Scientist: The target is DarP, a dual-action ribosomal maturation protein from Gammaproteobacteria: MSEHHLPPDSIGEHDEEYLGPSKSQVKREAHAAQALGVGLAELDSEALDRLPITDRLRDAVEQLKATRSRGAAKRQRQYIGRLMREEDVEAIETALRRLDPNSPENQRRQMQAEAWRDALIDDHEAITRFIDSYPAVDVQHLRQLQRSARTEAAREEYGKASRALFLEVRDVIEAAGDMNDEGTNPA

The starting design is this nanobody: QVQLQESGGGLVQAGGSLRLSCAASGSGFFIFLMGWYRQAPGKEREQVAGISITGTTYYADSVKGRFTISRDNDTVYLQMNSLKPEDTAVYYCAALAYDSYNPSSSTRYWGQGTQVTVSS

Here is the predicted structure of the unmutated complex.
Amino acid sequence: MSEHHLPPDSIGEHDEEYLGPSKSQVKREAHAAQALGVGLAELDSEALDRLPITDRLRDAVEQLKATRSRGAAKRQRQYIGRLMREEDVEAIETALRRLDPNSPENQRRQMQAEAWRDALIDDHEAITRFIDSYPAVDVQHLRQLQRSARTEAAREEYGKASRALFLEVRDVIEAAGDMNDEGTNPA
Amino acid sequence: QVQLQESGGGLVQAGGSLRLSCAASGSGFFIFLMGWYRQAPGKEREQVAGISITGTTYYADSVKGRFTISRDNDTVYLQMNSLKPEDTAVYYCAALAYDSYNPSSSTRYWGQGTQVTVSS
Repeated sequence: MSEHHLPPDSIGEHDEEYLGPSKSQVKREAHAAQALGVGLAELDSEALDRLPITDRLRDAVEQLKATRSRGAAKRQRQYIGRLMREEDVEAIETALRRLDPNSPENQRRQMQAEAWRDALIDDHEAITRFIDSYPAVDVQHLRQLQRSARTEAAREEYGKASRALFLEVRDVIEAAGDMNDEGTNPA
Repeated sequence: QVQLQESGGGLVQAGGSLRLSCAASGSGFFIFLMGWYRQAPGKEREQVAGISITGTTYYADSVKGRFTISRDNDTVYLQMNSLKPEDTAVYYCAALAYDSYNPSSSTRYWGQGTQVTVSS
């Protein structure tokens, strides 16, 4: 938070009222958004395809990657900065955090998927609760995986079926994770 | 590759203050998140504070109200006030980055650490 050039004359007004971002704060936020947008050029096409960005920004980032002239690159970076005003910056940052396999969010999702896998193996009816929490799941495929994992557990065999069930549950949870209201752990 | 260099550690009495700095260097990288972790002897490394490239911050409950994280491009600072003996640890700068070696996923980079010792 920067101060304006003119010091406030009133003790209470500066400290007690927030009237909006200062001109310095607006400039820092614009530079930060431009830095985010320009930084996307370090990602490959597959990673970029997973980000919630507009087609205009996506194309502008690809153009920056292909630009060799320093002057043209400077102009392209400024253009990306302007495009970032129209982007959902919070959504982009959330998506970037999800790409980190070691993030607290991804670790939590892995623990959640493990808990659901165990519940599905232990309790045939857990699948009803999972479907209720994740209605987009391929129910027929999930039932097959559950049956296979439960049979494997009853035989005390090596955990190939358990792993296949885990991977499917994890993928379903990850696909649903774009919503802030995640489902619950199994009961 | 990203290289992180911490500075600002040292010995301070309880109730005192220290300011840590960490600068990232290298080329061909995009650091999306920077932050500080700490590790006391015999304990697991724990996250203390983090800040994104757009300025979004978070703090461990144990340091809220006492520590302030800030960021200027690829340099991060941790202002530590009202220090307690329990804050004694090696403090590590961390960065989550995309770079030319791993362009489809992020990599977490670590500094070498700086010692903070708070005497009673």

How does it sit on the target?

Colleague: All structures and outcomes here are predictions, untested by experiment. Numbering runs sequentially along each chain. In CDR1, Phe30 rests against the target's Leu36, Gly39, Glu42 and Leu96, and Phe32 against its helical residues Glu93, Leu96 and Arg97. In CDR2, Ser52 and Thr54 hydrogen-bond to target Glu93, while Ile53 meets target Ala35 and Leu36.

From CDR3, Tyr98 lies among target Leu43, Leu96 and Leu99, and Pro103 shares a backbone hydrogen bond with target Asp44. The binder's own Leu96 touches target Asp100, which forms a salt bridge with binder Arg108.

Scientist: What happens with G28Y, F29Y, F32H and P103W together?

Colleague: The predicted effect is strongly negative. Binder Gly28 and Phe29 only graze target Glu42, but Phe32 and Pro103 sit directly in the interface. A more polar histidine may suit target Leu96 poorly, and tryptophan may disturb the backbone pairing with target Asp44. No reliable pose emerges, however, and the blame cannot be assigned to one mutation.

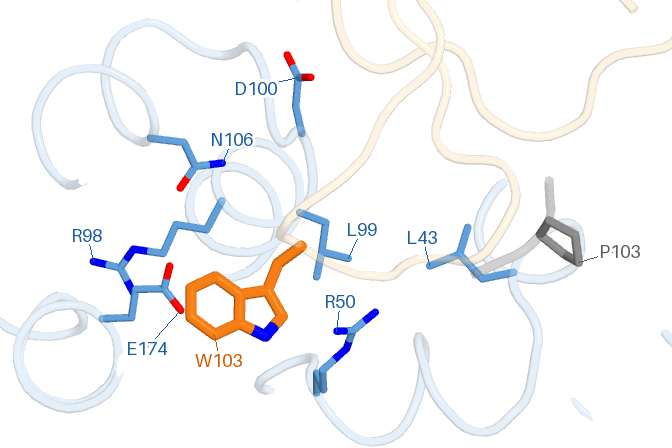
P103W is overlaid on the earlier pose, with the old side chain gray, the new one orange and target residues, including Leu43, Leu99 and Asp100, blue. Only one of the repeated predictions is pictured each time, with dashes for its possible hydrogen bonds; a bond that most other predictions lack is treated as absent in the text.

Scientist: And F30W, T54K, P103L and R108A?

Colleague: This candidate is a far poorer predicted binder, so the start remains the working design. It cannot be placed with confidence. Alanine cannot keep the salt bridge to target Asp100, tryptophan may crowd the helix around target Gly39, and the other mutations replace partners of target Glu93 and Asp44. Any of these could contribute.

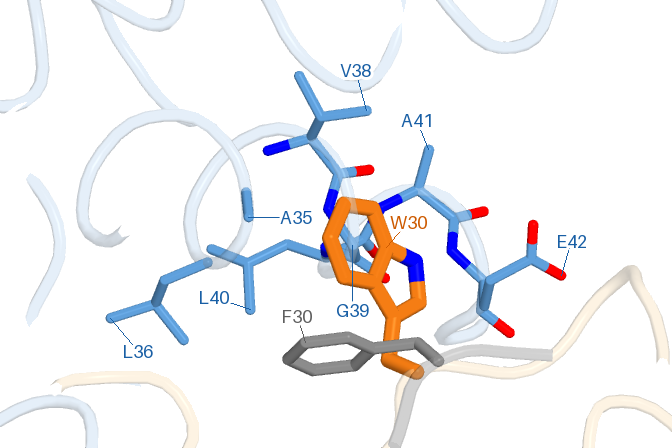
F30W is overlaid on the earlier pose near target Leu36, Gly39 and Glu42.

Scientist: What about F29S, Y98F, D99G and R108I?

Colleague: The set is predicted to be neutral and is not kept. Phe98 retains the three target leucines but loses tyrosine's hydrogen bond to the backbone of target Leu96. Ile108 trades the salt bridge for contact with target Pro101, while binder positions 29 and 99 stay marginal. New contacts elsewhere include a hydrogen bond from Ser106 to the backbone of target Leu99, so gains and losses may cancel.

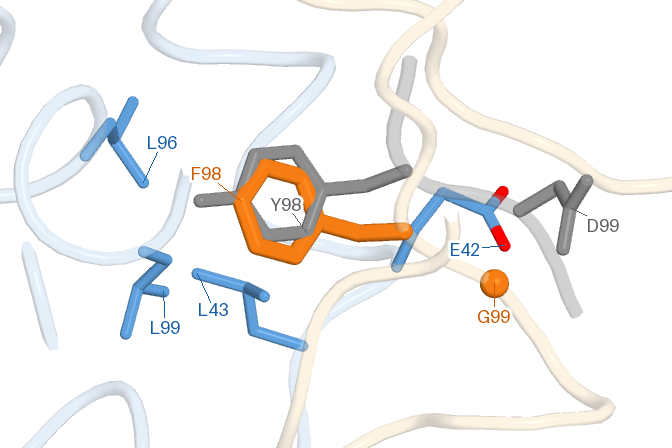
Y98F and D99G are shown with target Glu42, Leu43, Leu96 and Leu99.

Scientist: How does Y98F fare alone?

Colleague: It is predicted to bind more tightly and becomes the working design. The ring again stays among the leucines without its hydrogen bond. Binder Phe30 gains target Leu43, while Phe32 loses target Glu93. Burying a hydroxyl means stripping away its water, and in this greasy patch the bond may not repay that cost. The other three mutations in the previous candidate apparently offset this benefit.

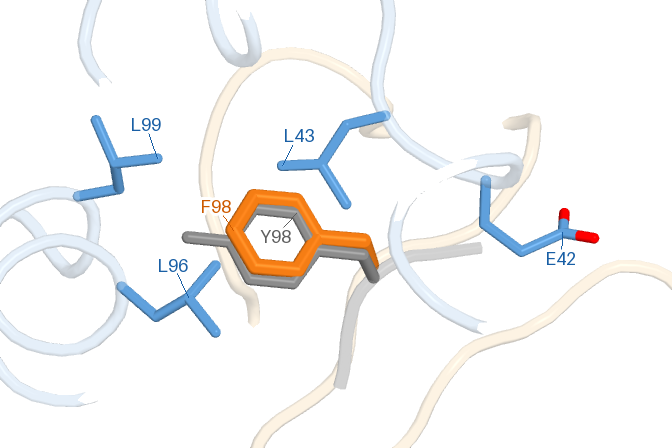
Y98F is shown among target Leu43, Leu96 and Leu99.

Scientist: With Phe98 in place, what does F30Y do?

Colleague: It is predicted to be severely deleterious. Phe30 fits against target Leu36, Gly39, Glu42 and Leu43, whereas the tyrosine version has no dependable pose. Glycine lets a ring come very close to a helix, so there may be neither room nor a polar partner for the added hydroxyl.

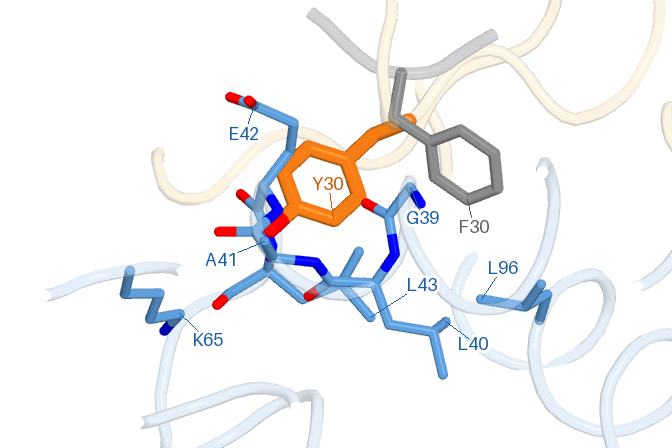
F30Y is overlaid on the earlier pose beside target Gly39, Leu40, Glu42 and Leu43.

Scientist: And S105T, in CDR3?

Colleague: Predicted binding is essentially unchanged, so serine stays. It brushes target Leu99 and Pro101, and threonine, with its extra methyl, rests more fully on that proline. The added contact seems to be worth little.

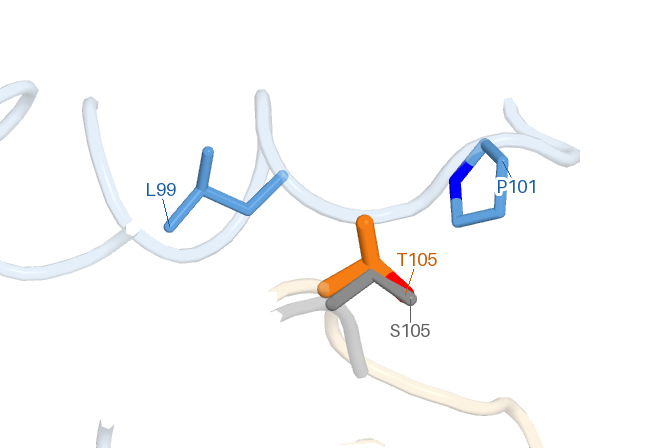
S105T is shown with target Leu99 and Pro101.

Scientist: What about S106P next door?

Colleague: The predicted effect is positive, and Pro106 joins the working design. Serine hydrogen-bonds to the backbone of target Leu99 and Asp100, and proline replaces those bonds with packing against the same residues. Its ring offers nonpolar surface and restricts the backbone, which may hold CDR3 in a shape that suits this target loop.

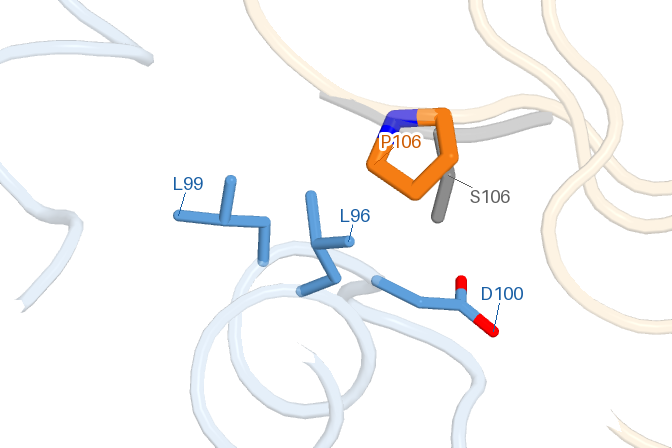
S106P is shown with target Leu96, Leu99 and Asp100.

Scientist: And P106R at that same position?

Colleague: That candidate is predicted to bind much more weakly. Arg106 bonds to the backbone of target Arg97 and Leu99 and forms a salt bridge with target Asp100. But binder Arg108 loses its own bridge to that aspartate, and binder Leu96 loses contact with it too. The new arginine seems to displace existing partners while giving up proline's rigidity.

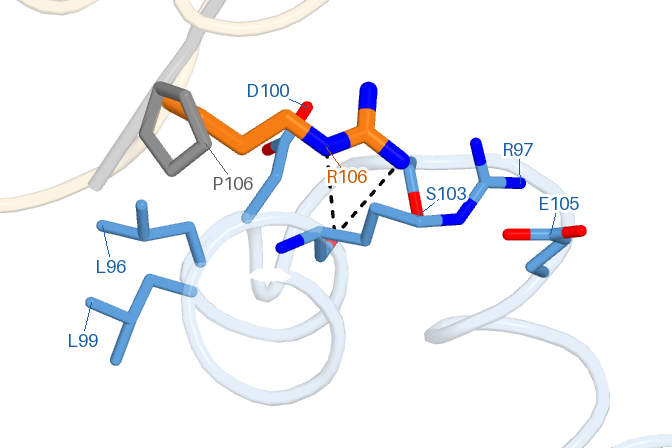
P106R is shown near target Arg97, Leu99 and Asp100, with the old binder overlaid on the new pose.

Scientist: How do F32D, I53S, L96E and R108D fare together?

Colleague: Their predicted effect is heavily negative, and the nanobody sits differently. Asp32 leaves target Leu96 and Arg97 to bond with target His31, Ser53 only skims target Arg77, Glu96 pairs with target Arg28, and Asp108 has no steady partner. The original site probably becomes unfavorable because hydrophobic packing disappears and two acids would face target Asp100.

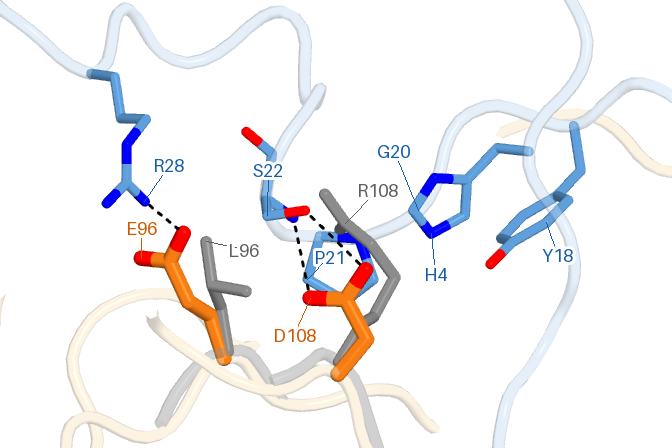
R108D and L96E are shown with target residues including Tyr18, Ser22 and Arg28, with the old binder overlaid on the new pose.

Scientist: What about F29H, F32Y, I53V and R108H?

Colleague: They make a poorer predicted binder. His29 stays marginal, Val53 keeps isoleucine's partners, and Tyr32 adds hydrogen bonds to target Arg97 and the backbone of target Glu93. However, His108 offers target Asp100 a hydrogen bond in place of a salt bridge, and binder Thr54, though gaining target Leu36, loses target Val89 and a backbone bond to Glu93. Those losses may outweigh the gains, but no mutation is isolated here.

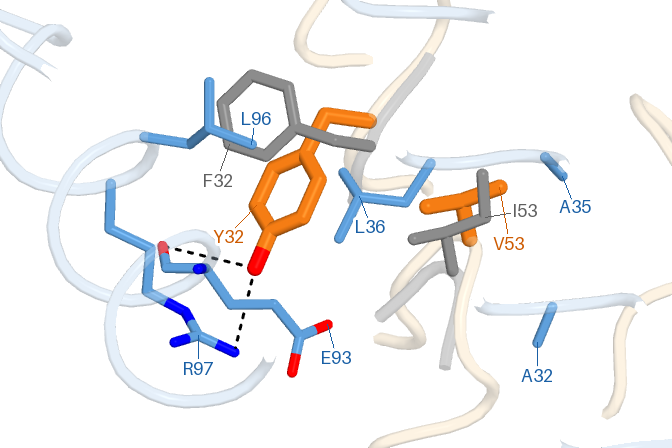
F32Y and I53V are shown with target Ala35, Leu36, Glu93, Leu96 and Arg97.

Scientist: What does S104H do?

Colleague: It is predicted to be neutral. This CDR3 serine hydrogen-bonds to target Asp44, while histidine lies against target Asp44 and Glu46. That looks like an even exchange, and serine is retained.

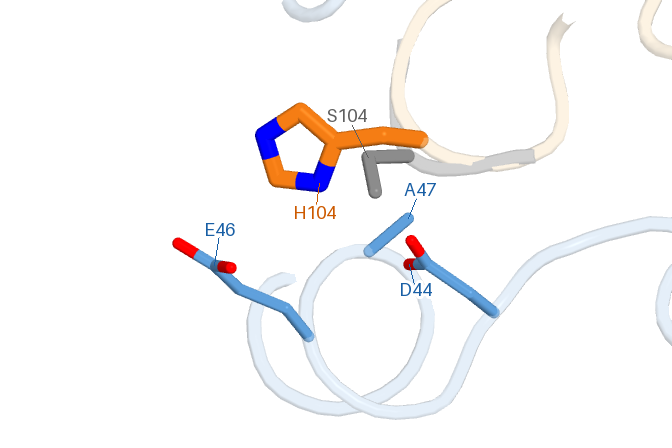
S104H is shown with target Asp44, Glu46 and Ala47.

Scientist: And F29Y by itself?

Colleague: The prediction hardly moves, and the mutation is left out. Either ring only grazes target Glu42, so the hydroxyl probably has little to gain or disturb. The same substitution is very costly at the closely packed binder position 30.

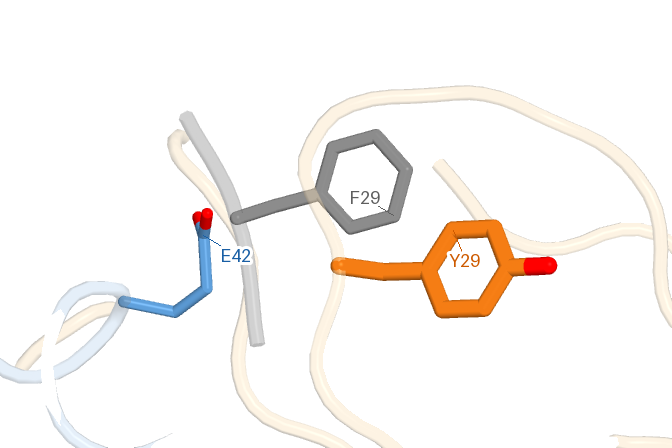
F29Y is shown beside target Glu42.

Scientist: How about F29S, L33F, L96S and S104G?

Colleague: This candidate is predicted to bind about as well as the working design, which stays. Ser29 has no steady contact, and Phe33 leans on target Arg97 as leucine does. Ser96 swaps packing for a hydrogen bond with target Asp100, and Gly104 bonds to target Asp44 through its backbone. Other contacts shift both ways, but keeping these three partners may explain the tolerance.

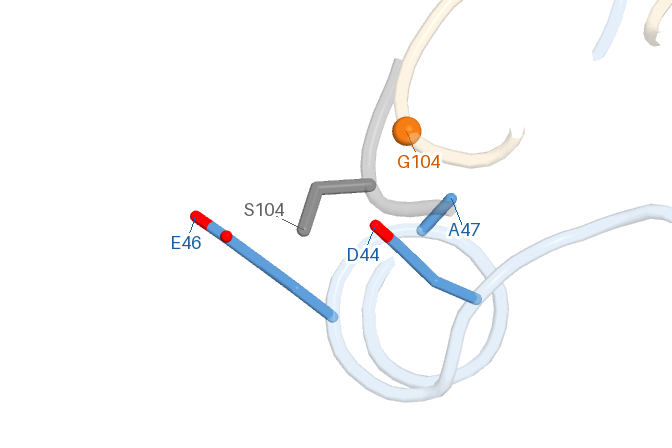
S104G is shown with target Asp44, Glu46 and Ala47.

Scientist: What happens with F29S, T56W, Y101E and S105T?

Colleague: The combination is predicted to be beneficial, and all four enter the working design. In CDR2, Thr56 scarcely reaches target Glu93, whereas Trp56 lies against target Arg97. Binder Ile53 also shifts from target Ala35 to Ala32 and gains a backbone hydrogen bond to target Glu93. Ser29, Glu101 and Thr105 make no lasting contact with the target. A broad aromatic face suits arginine, so tryptophan is a plausible contributor, although no candidate separates it from the others.

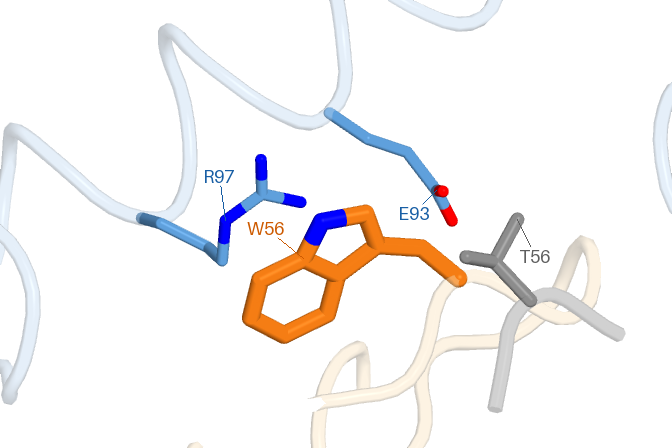
T56W is shown with target Glu93 and Arg97.

Scientist: And I53V on that background?

Colleague: The predicted effect is neutral, so isoleucine stays. Valine keeps target Leu36 and the backbone bond to target Glu93, and touches target Ala35 instead of Ala32. This helix surface appears to accept either branched side chain.

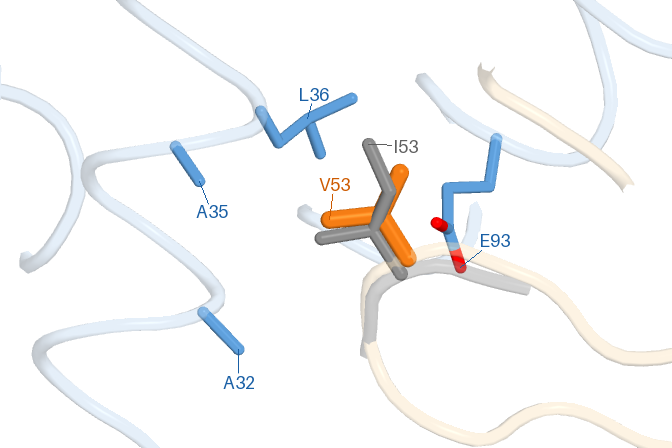
I53V is shown with target Ala32, Ala35, Leu36 and Glu93.

Scientist: What about L33T, in CDR1?

Colleague: It is predicted to bind more weakly and is dropped. Leucine rests against target Arg97, which the shorter threonine hardly reaches. Binder Phe30 also loses target Leu96, and Ile53 loses its backbone bond to target Glu93. Since phenylalanine is tolerated here in a combination, a large hydrophobic side chain may both cover the arginine and support neighboring contacts.

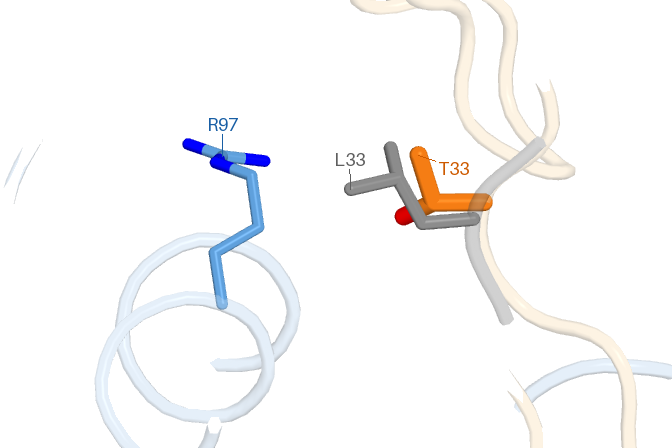
L33T is shown beside target Arg97.

Scientist: Which design comes out best overall?

Colleague: The one carrying F29S, T56W, Y98F, Y101E, S105T and S106P. It is a far better predicted binder than the start, with a confidently modelled interface: QVQLQESGGGLVQAGGSLRLSCAASGSGSFIFLMGWYRQAPGKEREQVAGISITGWTYYADSVKGRFTISRDNDTVYLQMNSLKPEDTAVYYCAALAFDSENPSTPTRYWGQGTQVTVSS

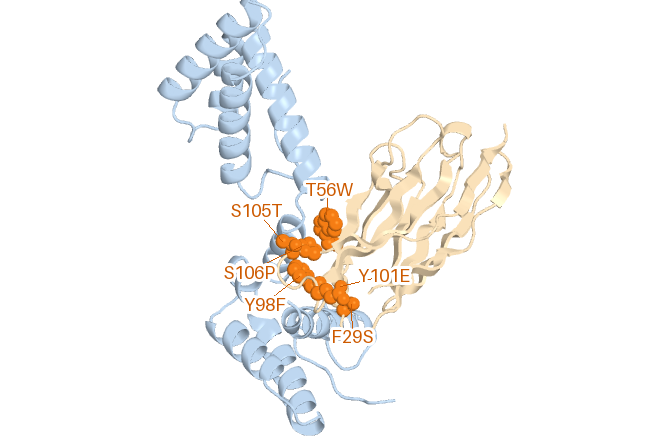
The final complex shows the target in pale blue and the binder in pale orange, with side chains that differ from the start as orange spheres.

Scientist: So what does this target want from a binder?

Colleague: The predictions favor phenylalanines at binder positions 30 and 98, covering the hydrophobic patch around target Leu36, Leu43, Leu96 and Leu99, with Phe32 alongside. They favor proline at 106 against target Leu99 and Asp100, and a large hydrophobic residue at 33, probably helped by Trp56, against target Arg97. The best design also keeps its polar links: Ser52 and Thr54 to target Glu93, Pro103 and Ser104 to target Asp44, and Arg108 to target Asp100.

Binder positions 29, 104 and 105 appear tolerant, and 53 accepts isoleucine or valine. The predictions argue against hydroxyls on the two central rings, especially at 30, threonine at 33 and a competing arginine at 106. On the evidence of one combined candidate, they also disfavor replacing hydrophobic contacts with polar residues while placing acids opposite target Asp100.